Client: The target is a DUF1059 domain-containing protein from Actinomycetota, and its sequence is: MSPDGDAPKELEFHYVLDCPCGTTLTGDTEDDIVDVSFAHLREKHPDMADDYERDHILFMARRVVKR

The starting design is a 94-residue minibinder: SLLPVIYVDSPGQIARVIKRAAERRENVIILWEKDDDIPVRVRVVVSGSTIRLNFDIRAREEERENLKRAFRLMIRMLLRPEERIEASFRFRNQ

The predicted pose of the binder on its target:
């Protein structure tokens, strides 16, 4: 049986969010960056934390290939 | 009157230019340039303690409400609570 020609798992990526406050946040998955971002919001931006939703976090985040 | 134009390539840069303009009390136009297009234009006008932001955004109809909310949340994070922010949004078709 021939090996699979597609090995999409060779590349690894993670998520990066540059908060406007200057903090850079990272997460290995969408759930990770969302969790880290809410923790950051609760600690550093408590007046806004309850207004954010998952989709807002993912809009601000970008997917970056790990090296 | 003509305002300085600043080009950016990410949402975080929009936020940081707005914050700098507010701190320096400067009026500017921000153009988010992507793929030889300008999907977002922001006019920033600083007057007293009020920061006026006029967004002009290219977006599909179904995306508009979520984008407006995302930008409003970004703006609230940028500025100190004692500053008053007035944001307006105009959308262009894709």
């Amino acid at each position: 049986m021939s090996p699979d020609g597609d090995a999409p798992k060779e590349l690894e990526f993670h998520y990066v969010l540059d908060c406007p406050c200057g903090t850079t946040l990272t997460g290995d998955t969408e759930d990770d960056i969302v969790d880290v971002s809410f923790a950051h919001l609760r600690e550093k931006h408590p007046d806004m934390a309850d207004d954010y939703e998952r989709d807002h976090i993912l809009f601000m985040a970008r997917r970056v290939v790990k090296r | 009157s003509l305002l300085p134009v600043i080009y950016v390539d990410s949402p975080g840069q929009i936020a940081r230019v707005i914050k700098r303009a507010a701190e320096r009390r400067e009026n500017v136009i921000i153009l988010w340039e992507k793929d030889d297009d300008i999907p977002v234009r922001v006019r920033v006008v600083v007057s007293g303690s009020t920061i006026r932001l006029n967004f002009d955004i290219r977006a599909r109809e179904e995306e508009r409400e979520n984008l407006k909310r995302a930008f409003r949340l970004m703006i609230r994070m940028l500025l100190r609570p004692e500053e008053r922010i007035e944001a307006s949004f105009r959308f262009r078709n894709q």

How does it sit on the target?

Consultant: The predictions give it no dependable position, so there are no contacts to describe. All the structures and binding effects we discuss are computed, not measured. Each variant is compared with the parent, meaning the best design so far.

Client: What does A70G do, in the binder's second helix?

Consultant: It leaves predicted binding about the same. Glycine removes a methyl group and tends to loosen a helix, but neither version has a reliable placement in which to judge that.

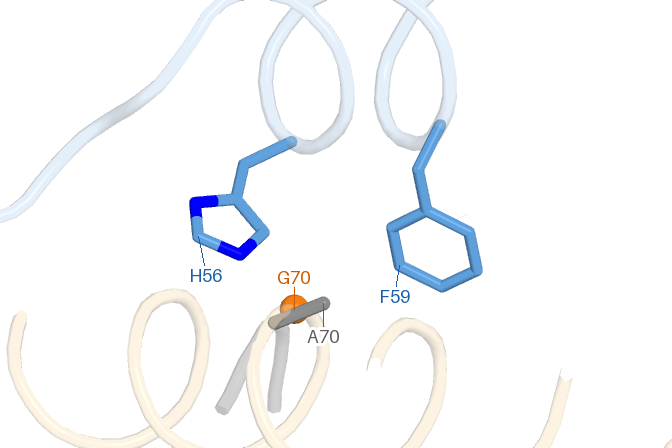
A70G beside target H56 and F59, with the old side chain in gray, the new in orange and the target's residues in blue. Here and below, any dashes link polar atoms that lie close in one sampled model; the description keeps to bonds found in a majority of the models.

Client: And A70T at the same position?

Consultant: That too is level with the parent by the score. Threonine adds a branch and a hydroxyl, and the binder's position stays uncertain.

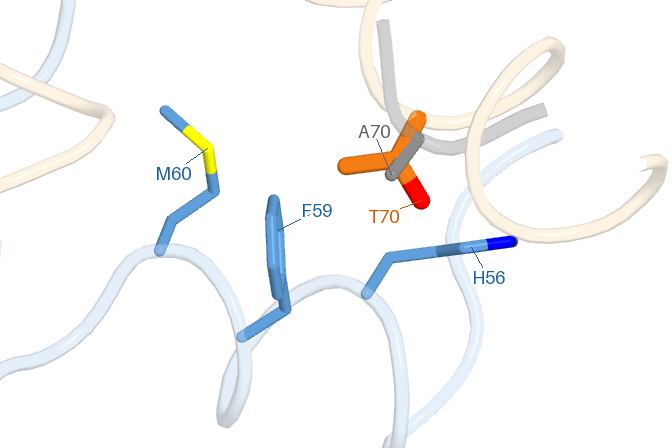
A70T with target H56, F59 and M60.

Client: What about R76Q, further along that helix?

Consultant: No real difference in binding is predicted. The side chain loses its positive charge but stays polar, and there is still no trustworthy interface.

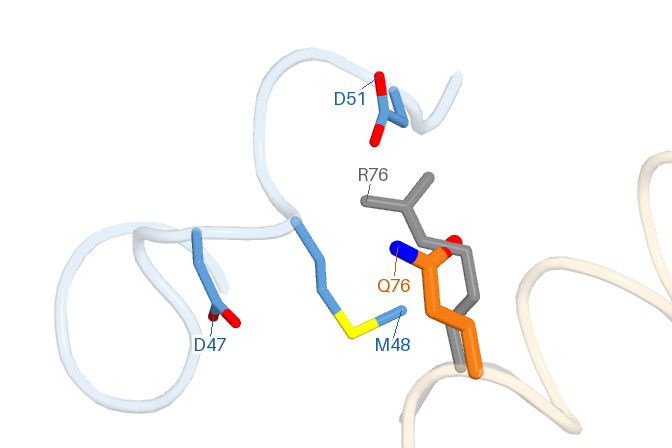
R76Q with target D47, M48 and D51.

Client: How do L73F and M74A fare together?

Consultant: The pair is predicted to weaken binding. One hydrophobic side chain in the second helix grows while its neighbour shrinks, and neither change can be singled out.

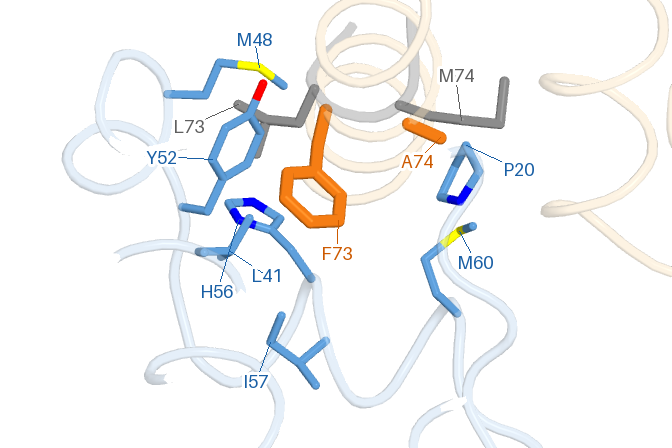
L73F and M74A with target residues including P20, M48, Y52, H56 and M60.

Client: What about R16Y in the first helix with M77Q in the second?

Consultant: That variant is inferior by the score. A charged side chain becomes aromatic and a hydrophobic one becomes polar, but no dependable contacts show which matters.

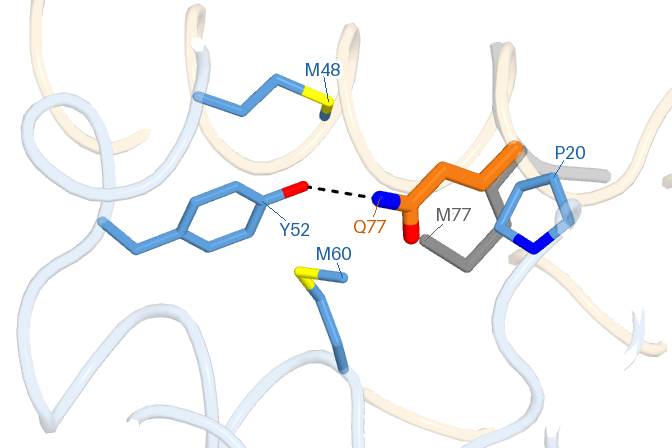
M77Q with target P20, M48, Y52 and M60, the old binder laid onto the new pose.

Client: And R16Q alone?

Consultant: Predicted binding hardly moves. While the binder's placement is unresolved, losing this charge makes no evident difference.

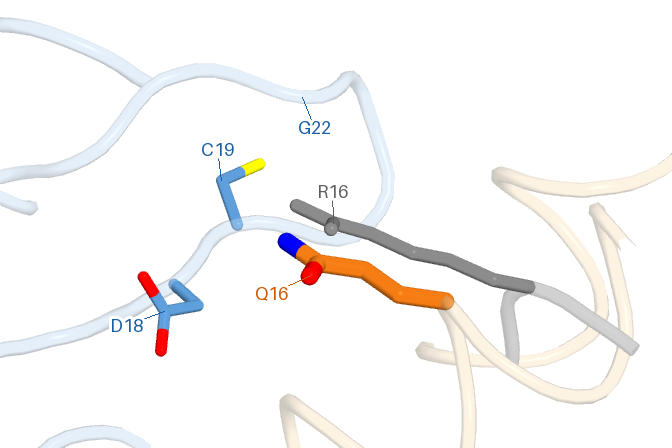
R16Q with target D18, C19 and G22.

Client: What does P11D do in the first helix?

Consultant: It is predicted to weaken binding. A rigid, nonpolar ring gives way to a negative charge, which might be unwelcome on a target rich in acidic residues, though that is only a guess.

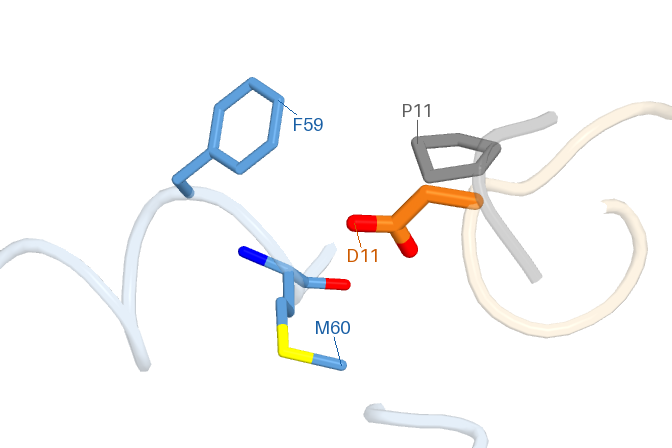
P11D with target F59 and M60.

Client: What about L73D?

Consultant: It is inferior to the parent by the score. Aspartate is charged and suits a helix less well than leucine, so the cost could lie in the binder's own structure or in its approach to the target.

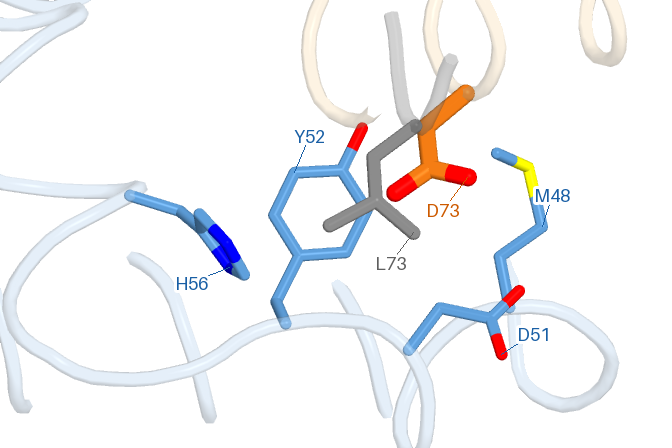
L73D with target M48, D51, Y52 and H56.

Client: What happens with R16Y by itself?

Consultant: Binding is predicted to stay much the same. That points to M77Q, alone or in combination, as the cause of the earlier pair's loss.

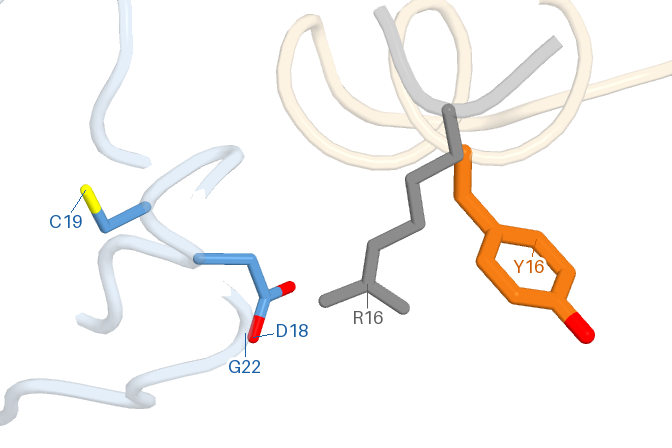
R16Y with target D18, C19 and G22.

Client: And L73R with R76V?

Consultant: Together they are predicted to weaken binding. Their effects cannot be separated, but all three variants replacing L73 have lost ground, which suggests that leucine suits the position.

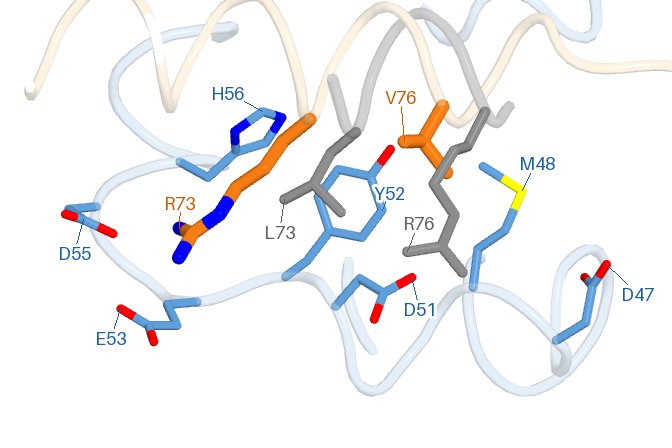
L73R and R76V with target residues including M48, D51, Y52 and H56.

Client: How does R69I fare?

Consultant: It roughly ties with the parent by the score. Trading a charge for a branched hydrocarbon in the second helix still leaves the binder without a settled position.

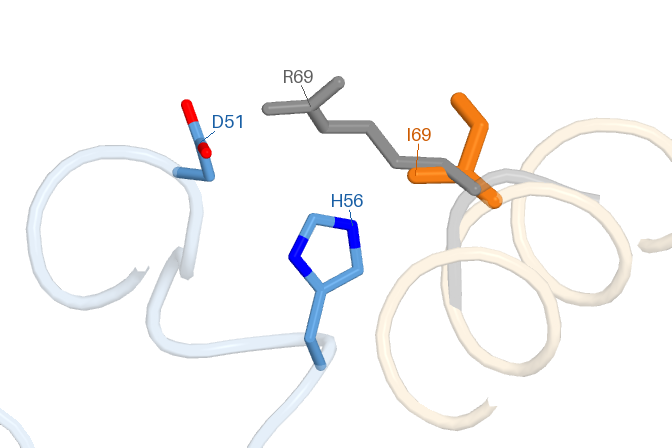
R69I with target D51 and H56.

Client: What about L67Y, in the same helix?

Consultant: Predicted binding is essentially unchanged. The larger, aromatic side chain brings no reliable placement either.

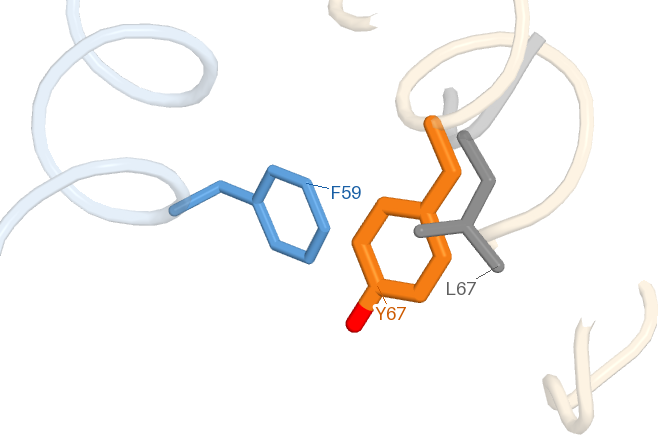
L67Y with target F59.

Client: And P11S with R76Y?

Consultant: The combination is inferior by the score, with no dependable contacts to explain it. Both variants that remove P11 have fared worse, although R76Y could be responsible here. None of the changes so far is carried forward.

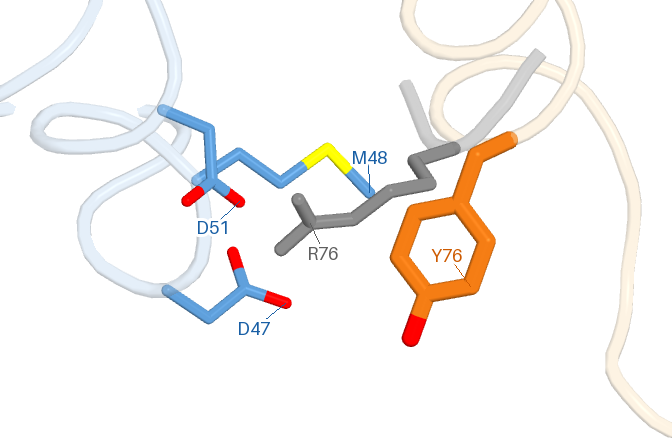
R76Y with target D47, M48 and D51.

Client: What does L67I do?

Consultant: It is predicted to strengthen binding greatly, and this variant becomes the parent. The binder now takes a well-defined position, with I67 resting against F59 in a helix of the target.

Isoleucine is the same size as leucine but branches closer to the backbone. Since tyrosine made no difference here, the shape of the side chain seems to matter more than added bulk. It may fit the aromatic ring better or adjust how the binder's helix sits, but that contact alone does not explain so large an effect.

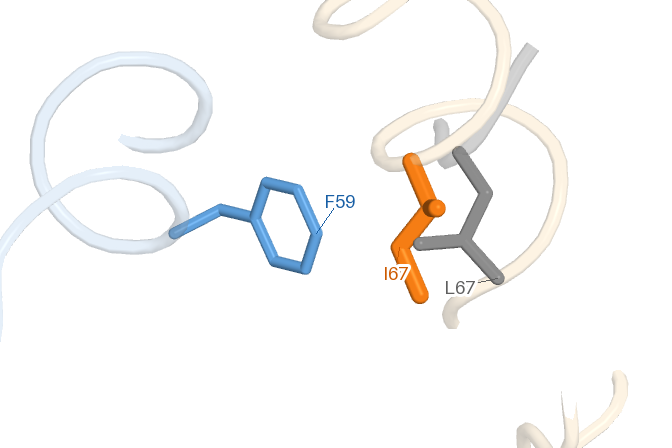
L67I with target F59.

Client: On that parent, what about R76K?

Consultant: It makes no appreciable difference to predicted binding, so R76 stays. Arginine lies against target M48 and forms a salt bridge with target D51, and lysine does both as well. Each offers a long hydrocarbon stem with a positive tip, which probably makes them interchangeable here.

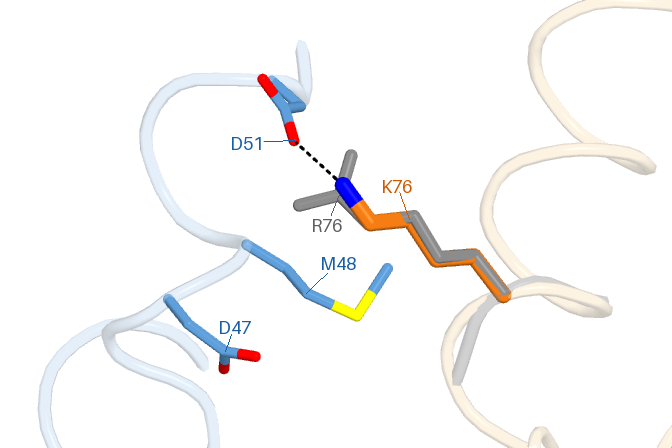
R76K with target D47, M48 and D51.

Client: How do D9E and N66M do together?

Consultant: The variant is superior by the score, and both changes are carried forward. In a binder loop, D9 only grazes target R62, whereas the longer E9 reaches it to form a salt bridge.

In the second helix, N66 touches target D55 and hydrogen-bonds to its backbone. M66 gives up that bond but lies across target D55, H56 and F59, as a flexible, nonpolar side chain can. Binder R69 also gains a hydrogen bond to the backbone of target D51. Better charge pairing and broader packing are both plausible causes, and neither change is tested alone.

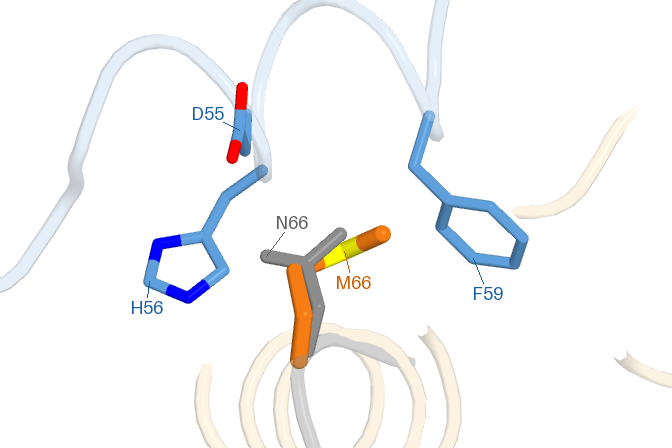
N66M with target D55, H56 and F59.

Client: What about M74Y?

Consultant: It is predicted to weaken binding, so M74 stays. Methionine nestles against target P20 and M60. Tyrosine keeps M60 and leaves P20, instead touching target Y52 and F59 and hydrogen-bonding to the backbone of H56 and M60.

The neighbours shift too. The backbone of binder L73 gains a hydrogen bond to target Y52, but L73 loses its packing against M48, and binder R76 loses its salt bridge to D51. The rigid ring seems to make its new contacts at the expense of the surrounding fit.

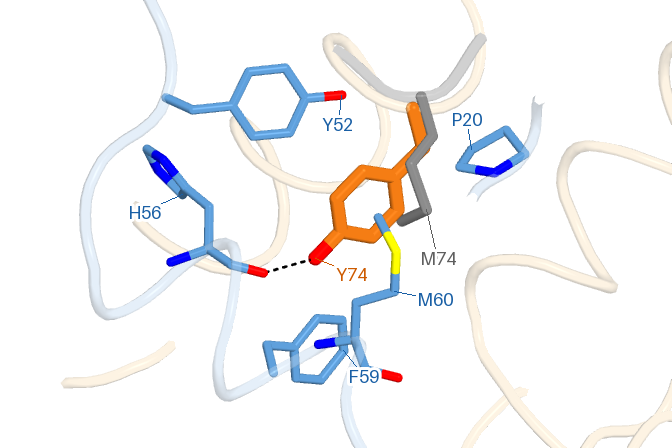
M74Y with target P20, Y52, H56, F59 and M60.

Client: And M77E?

Consultant: That variant is inferior by the score and is dropped. M77 sits among target C19, P20, H45, M48 and Y52, a largely nonpolar cluster drawn mostly from loops. Glutamate still touches P20, H45 and M48 and makes hydrogen bonds to H45 and Y52, but it no longer packs against C19 or Y52.

Those bonds probably fail to repay the cost of taking a charge out of water. A preference for a nonpolar side chain here would also fit the earlier loss with the pair containing M77Q.

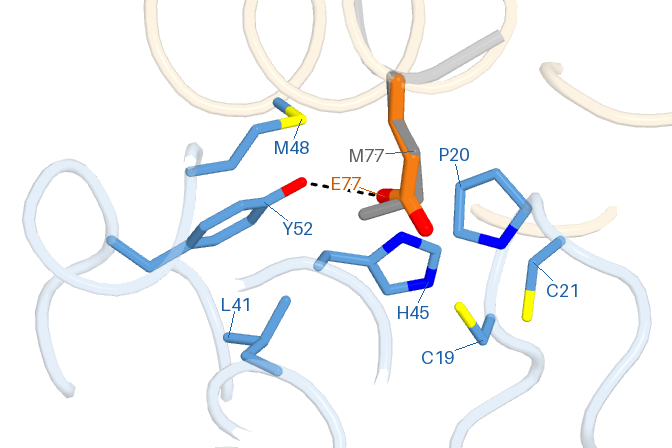
M77E with target residues including C19, P20, H45, M48 and Y52.

Client: What does L78I do?

Consultant: It is predicted to strengthen binding, and it is kept. At this position in the second helix, both leucine and isoleucine lean on P20 in a target loop. Isoleucine may match the proline ring more closely, but the contact partner is the same and does not explain the gain.

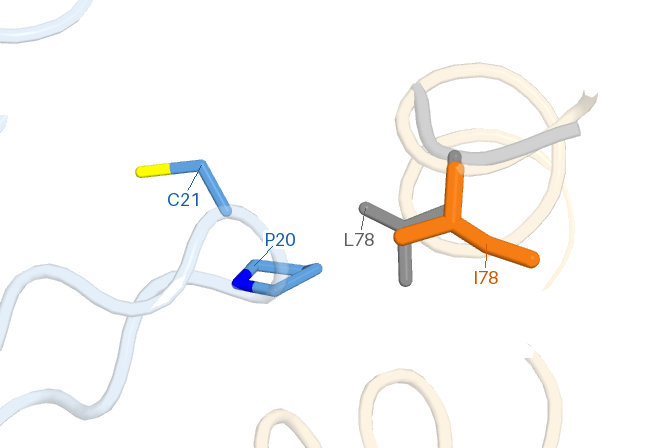
L78I with target P20 and C21.

Client: Which design is best overall?

Consultant: The one carrying D9E, N66M, L67I and L78I. It is far superior to the starting design by the score, and its interface is predicted with confidence. Its sequence is: SLLPVIYVESPGQIARVIKRAAERRENVIILWEKDDDIPVRVRVVVSGSTIRLNFDIRAREEEREMIKRAFRLMIRMILRPEERIEASFRFRNQ

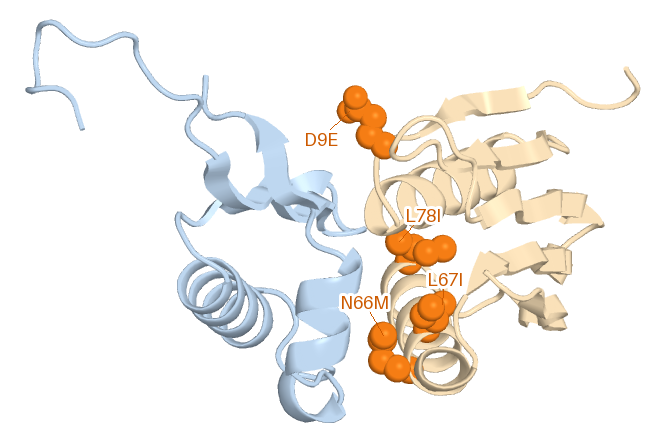
The final complex, with the target in pale blue, the binder in pale orange and the side chains that differ from the start as orange spheres.

Client: So what does this target want from a binder?

Consultant: The predictions favor a largely hydrophobic helix face covering two neighbouring patches. The first centres on target F59, which is met by binder M66, I67, A70 and F71, along with P11 and W32 from elsewhere in the fold. The second takes in target P20, M48 and Y52, covered by binder L73, M74, M77 and I78. The best-supported choices are isoleucine at 67 and 78, flexible methionine at 74 and 77, and probably leucine at 73.

Around these patches, the predictions favor complementary charges. Binder E9 pairs with target R62, and binder R69 and R76 with target D51, with lysine serving equally well at 76. In the first helix, binder R16 forms a salt bridge with target D18 and hydrogen-bonds to T24 and the nearby backbone, while binder S10 and Q13 also bond to D18. The changes at 16, 69 and 70 came before the binder had a settled position, so they say little about what the final interface tolerates.

The predictions argue against an acidic side chain at binder positions 11, 73 or 77, and against tyrosine at 74. New hydrogen bonds do not make up for disturbed packing at 74 or 77, so they favor keeping the nonpolar core, refining its shape with small changes, and placing charges at its edges.